Engineer: The target is the flagellar protein FliS from the Bacillus cereus group.

Target sequence: MNANYYGTTGYASFEPKQIVIKFMRKIILNNKNAIKYLENNDIEEYVLRLNNSIHILEELDLMLNRDTENPTVDRVSLHYQWMIEVFESIVDKTDDMEFCLEQIKMTEPVINDLLEGFSEMRD

Starting minibinder: MKMTDEQKERFRKAFEAGDEAEAEAVVEEIAVSDGEDPIDVLLALAKHLRKTNPELVKAGADQFNQ

Analyst: All structures and binding effects discussed here are computed, not measured.

Engineer: The first design is D37A. The binder's loop residue D37 forms a salt bridge with target K26. What happens?

Analyst: It is predicted to be very harmful, and the binder has no reliable placement. Alanine cannot pair with lysine, so that bridge probably helps anchor the complex.

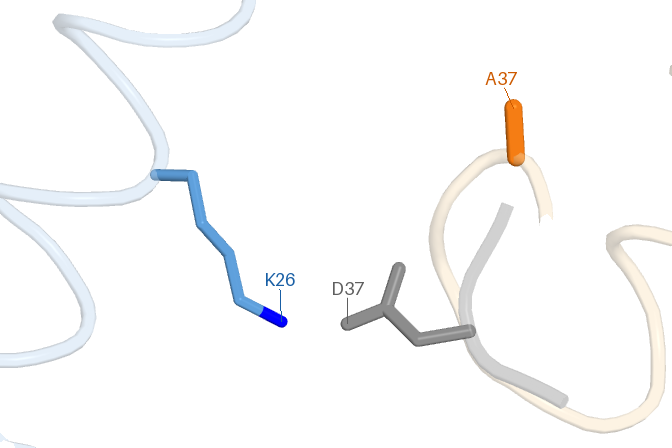
D37A near target K26, laid onto the earlier pose, with the old side chain gray, the new one orange and the target's residues blue. In every panel, a dashed line is a polar contact in that particular model; the text follows the consensus of the predictions, so the two can differ.

Engineer: What about D37E, I39K and L43V? Besides D37's bridge, binder helix 3 sets I39 against target K22, F23 and K26, and L43 against target F23, I56 and E59.

Analyst: This design falls far behind in the prediction, again without a dependable pose. Glutamate keeps the charge, but K39 could repel the target's lysines and valine may leave a gap beside F23. Their effects can't be separated.

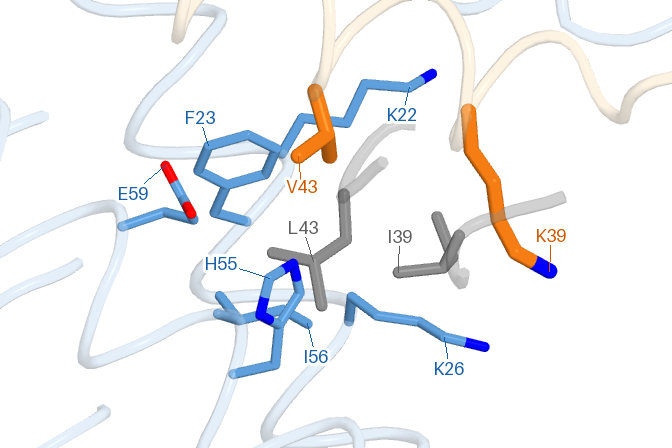
L43V and I39K with target K22, F23, K26, H55, I56 and E59.

Engineer: Next come E20W, F64N and N65H. In the binder, E20 on helix 2 touches target F14, loop residue F64 rests on target V76 and F118, and N65 grazes target N70 and T72.

Analyst: Together they are predicted to be harmful. W20 hardly reaches F14, and neither N64 nor H65 holds a contact. The binder moves, with its F15 and A23 leaving F14. A polar asparagine plausibly suits the V76 and F118 patch poorly.

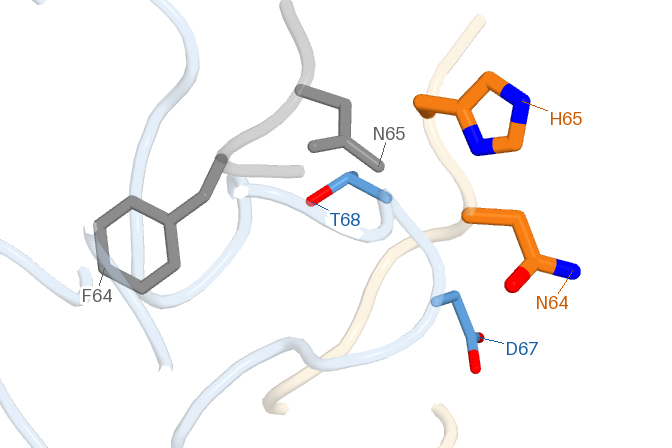
F64N and N65H near target D67 and T68, with the old binder laid onto the new pose.

Engineer: And A46L with V57Y? Binder A46 on helix 3 only brushes target E59, as V57 on helix 4 does target M63.

Analyst: The pair comes out far ahead in the prediction and becomes the baseline. L46 reaches target F23, while Y57 hydrogen-bonds to E59 and lies against M63. The binder resettles, bringing its F64 to target P16 and its D62 near target D67. The larger side chains probably fill empty space, though the credit is shared.

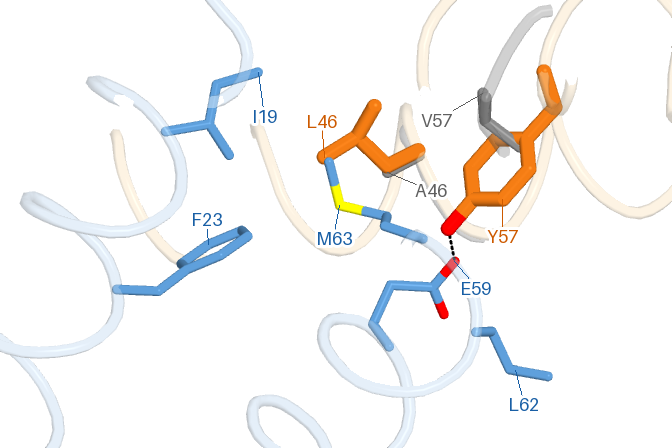
V57Y and A46L with target I19, F23, E59, L62 and M63, the old binder laid onto the new pose.

Engineer: How does L42N fare? Binder L42, on helix 3, sits against target F23.

Analyst: The prediction puts it behind the baseline. N42 loses F23 and only skims target I19, which suggests this spot needs a nonpolar side chain.

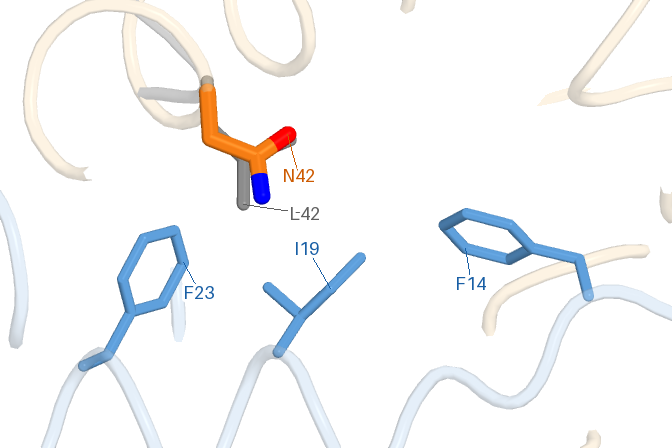
L42N with target F14, I19 and F23.

Engineer: Then E24R, D37G and Y57L. Binder E24 on helix 2 hydrogen-bonds to target S13, D37 pairs with target K26, and Y57 meets target E59 and M63.

Analyst: These are predicted to be very harmful. R24 and G37 keep no lasting contacts, L57 scarcely meets E59, and the repositioned binder's A61 leaves M63. Losing three polar interactions at once is the likely cost.

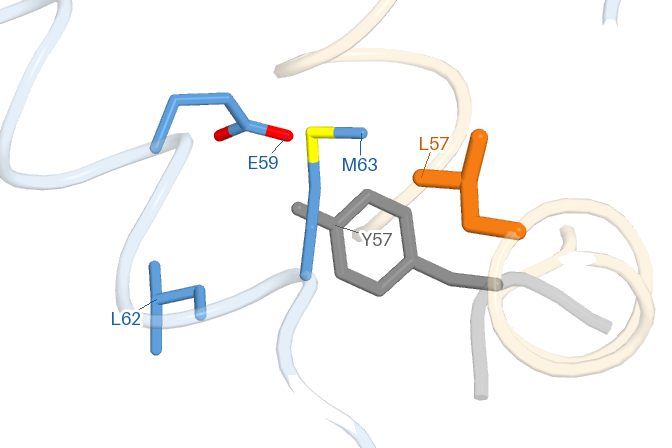
Y57L with target E59, L62 and M63.

Engineer: What of E20L, L46D and K58F? Binder E20 touches target F14 near the like-charged E15, L46 contacts target F23, and K58 on helix 4 bridges to target D67.

Analyst: They come out far behind in the prediction, with no trustworthy docking. Aspartate would put a charge against F23's ring, and phenylalanine cannot replace the bridge. Either could outweigh any relief from removing E20's charge.

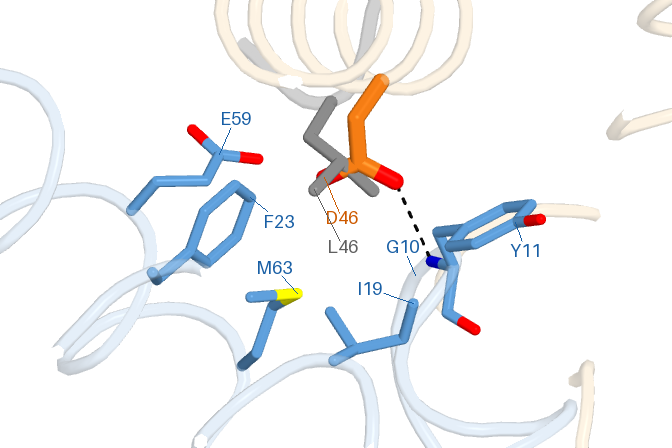
L46D with target G10, Y11, I19, F23, E59 and M63.

Engineer: Take D40R alone. Binder D40 on helix 3 has a salt bridge to target K26 and a hydrogen bond to target N52.

Analyst: That substitution is predicted to be very harmful. R40 still touches N52, but both polar interactions are gone. It also brings positive charge toward K26, which appears to need acidic partners.

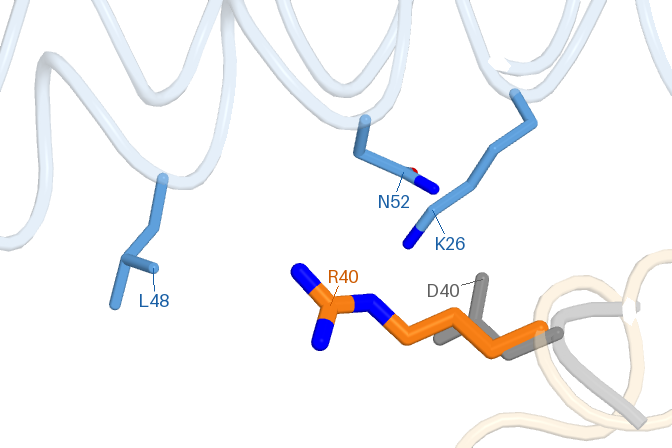
D40R with target K26, L48 and N52.

Engineer: Now F11Y, E20A and Y57Q. Binder F11 on helix 1 and E20 both touch target F14, and Y57 holds target E59 and M63.

Analyst: The prediction leaves this design far behind. The binder's Y11 loses contact, A20 meets target S13, and Q57 just grazes target L62 and M63. The binder is displaced and its K58 bridge breaks. Both designs replacing Y57 fare badly, hinting that tyrosine matters, but each has other substitutions.

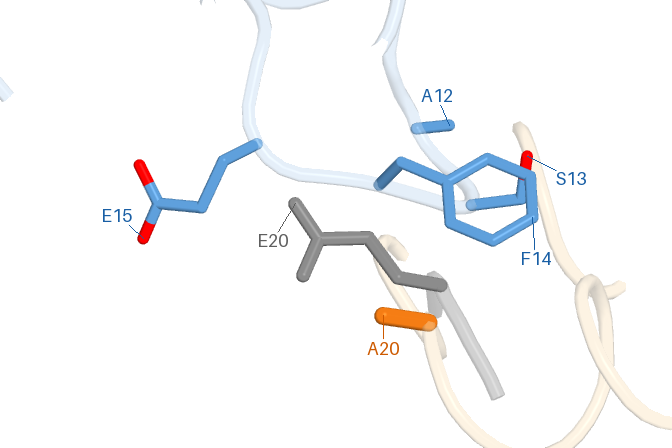
E20A with target A12, S13, F14 and E15.

Engineer: How about E20K, E24D and A61T? Binder E20 lies by target F14 and E15, E24 bonds to target S13, and A61 on helix 4 touches target M63.

Analyst: The combination is predicted to be helpful and is the new baseline. K20 keeps F14 and forms a salt bridge with E15, while D24 lies against target Y11 and A12. T61 retains M63, although binder Y57 loses it. Turning repulsion into attraction at E15 is a plausible reason, but no design isolates it.

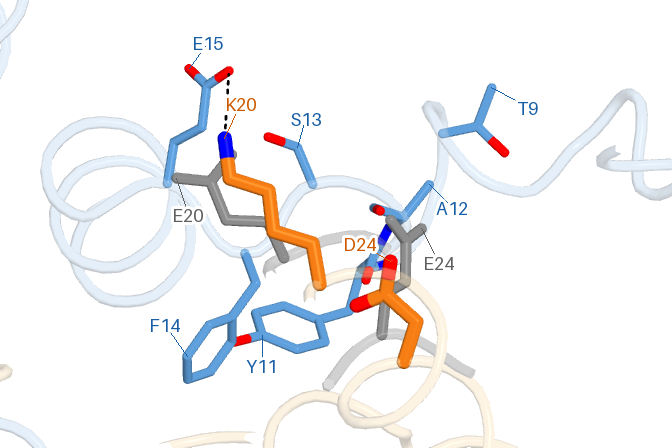
E20K and E24D with target T9, Y11, A12, S13, F14 and E15.

Engineer: Consider A23Q, D40P and R50Q. Binder A23 on helix 2 touches target F14, D40 engages target K26 and N52, and R50 on helix 3 bridges to target E59 and touches L62.

Analyst: This set is predicted to be very harmful, and no convincing complex emerges. It removes the charges behind two salt bridges. Proline may also disturb the helix, and glutamine may crowd F14.

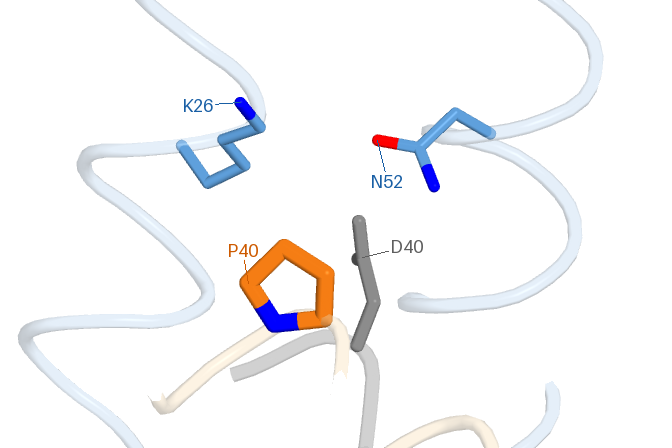
D40P with target K26 and N52.

Engineer: And F15V? Binder F15 on helix 1 leans on target F14.

Analyst: It is predicted to be harmless, with no gain, so the baseline stays. V15 still reaches F14, suggesting a smaller nonpolar group suffices. The binder does adjust, its K47 leaving target E59 and its F64 leaving target P16 and I19.

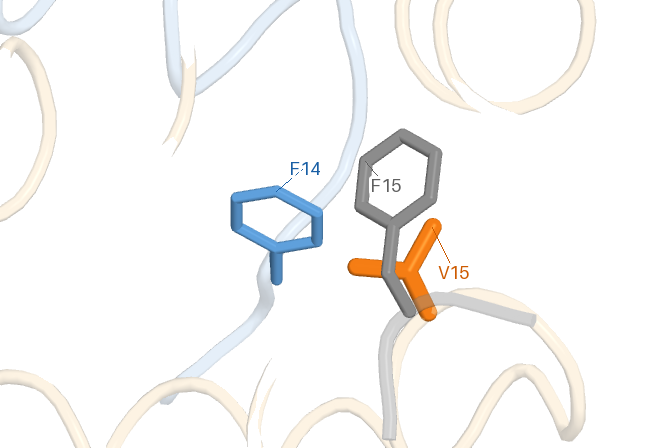
F15V with target F14.

Engineer: What does D62Q do? Binder loop residue D62 touches target N65 and sits near the similarly charged target D67.

Analyst: It comes out ahead in the prediction and is carried forward. Q62 hydrogen-bonds to target N65 and takes the negative charge away from D67. As the binder resettles, its Q63 gains hydrogen bonds to the backbone of target P16 and M63, plus contact with V20. Less repulsion and the added bonds probably outweigh the few contacts lost elsewhere.

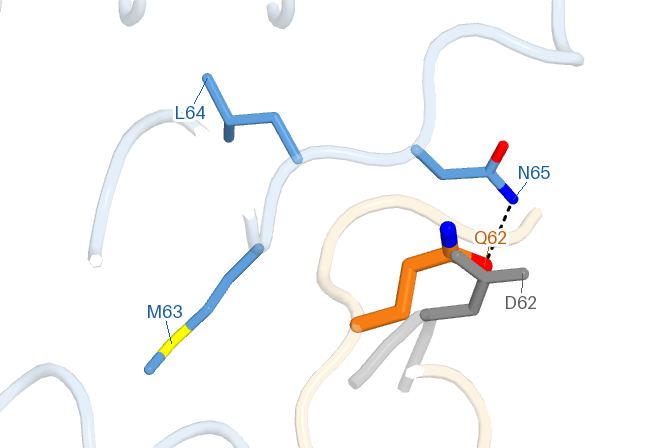
D62Q with target M63, L64 and N65.

Engineer: Next is V27I. Binder V27 on helix 2 has only a glancing contact with target F14.

Analyst: The prediction has it level with the baseline, which is kept. I27 makes no persistent contact, so this position seems peripheral. Binder Q66 gains a backbone hydrogen bond with target N70, without evident benefit.

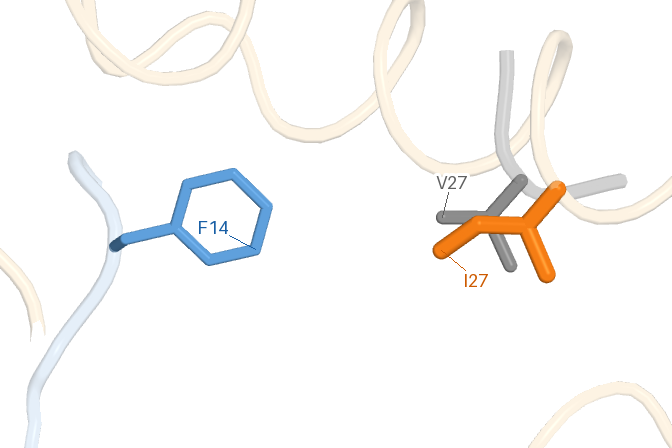
V27I with target F14.

Engineer: What about K20E, K47L and F64L? Binder K20 touches target A12 and bridges to E15, and K47 on helix 3 brushes target H55 and E59. F64 nestles among target L64, T72, V73, V76, F118 and M121.

Analyst: The design is predicted to be harmful. E20 touches F14 but gives up the bridge, L47 rests on E59, and the binder's new L64 misses V76 and M121. The lost charge pair and the less completely filled pocket could both contribute.

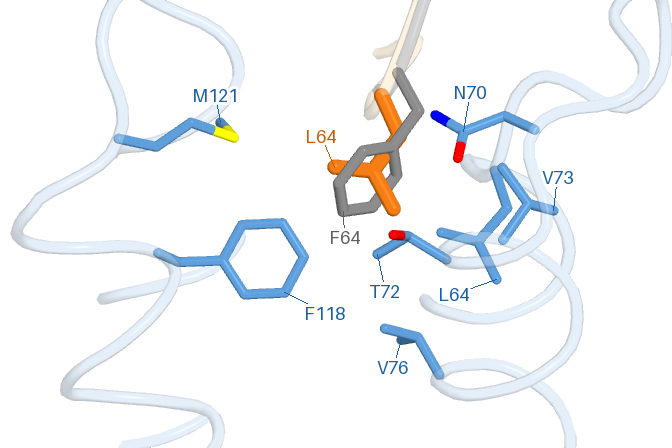
F64L with target L64, N70, T72, V73, V76, F118 and M121.

Engineer: And E28P with K58R? Binder E28 on helix 2 has no regular target contact, while K58 bridges to target D67.

Analyst: They come out behind in the prediction. R58 keeps the bridge and P28 touches target Y6, so the contacts don't explain it. Proline may strain the helix.

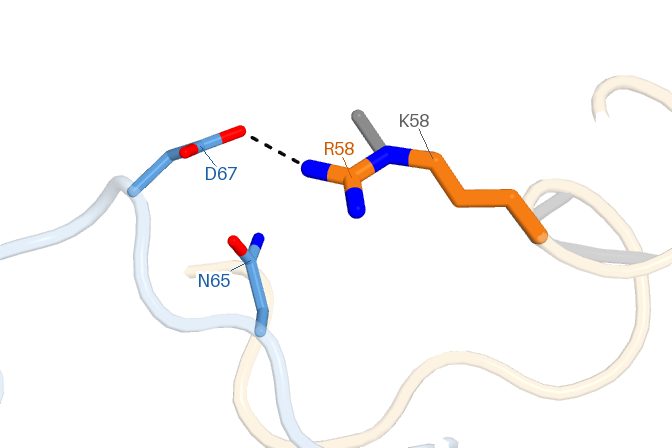
K58R with target N65 and D67.

Engineer: Which design is best overall?

Analyst: The one carrying E20K, E24D, A46L, V57Y, A61T and D62Q. It comes out far ahead of the start in the prediction, with a confidently modelled interface.

Final sequence: MKMTDEQKERFRKAFEAGDKAEADAVVEEIAVSDGEDPIDVLLALLKHLRKTNPELYKAGTQQFNQ

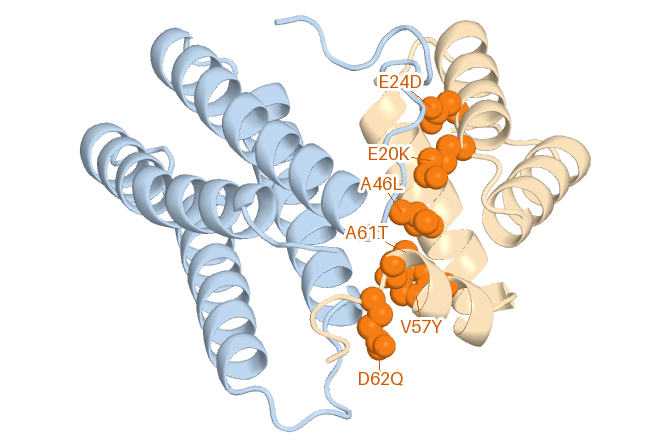
The final complex, with the target pale blue, the binder pale orange and the side chains that differ from the start as orange spheres.

Engineer: So what does this target want from a binder?

Analyst: The predictions favor a nonpolar core around target F23, supplied by binder I39, L42, L43 and L46. They also favor a large hydrophobic residue like binder F64 in the pocket by target V76 and F118. Nearer target F14 there is some freedom, with valine tolerated at binder position 15 and isoleucine at 27.

Around that core, they favor matched charges: binder D37 and D40 for target K26, K20 for target E15, R50 for target E59 and K58 for target D67. Binder Y57 adds a hydrogen bond to E59, and neutral Q62 adds one to target N65. Single substitutions support positions 37, 40, 42 and 62 most directly, while the other preferences rest on contacts and combined changes.

They disfavor removing the acids beside target K26, putting polar groups against F23, and placing negative charge near target E15 or D67. Prolines within the binder's helices are also suspect, though they appear only alongside other substitutions.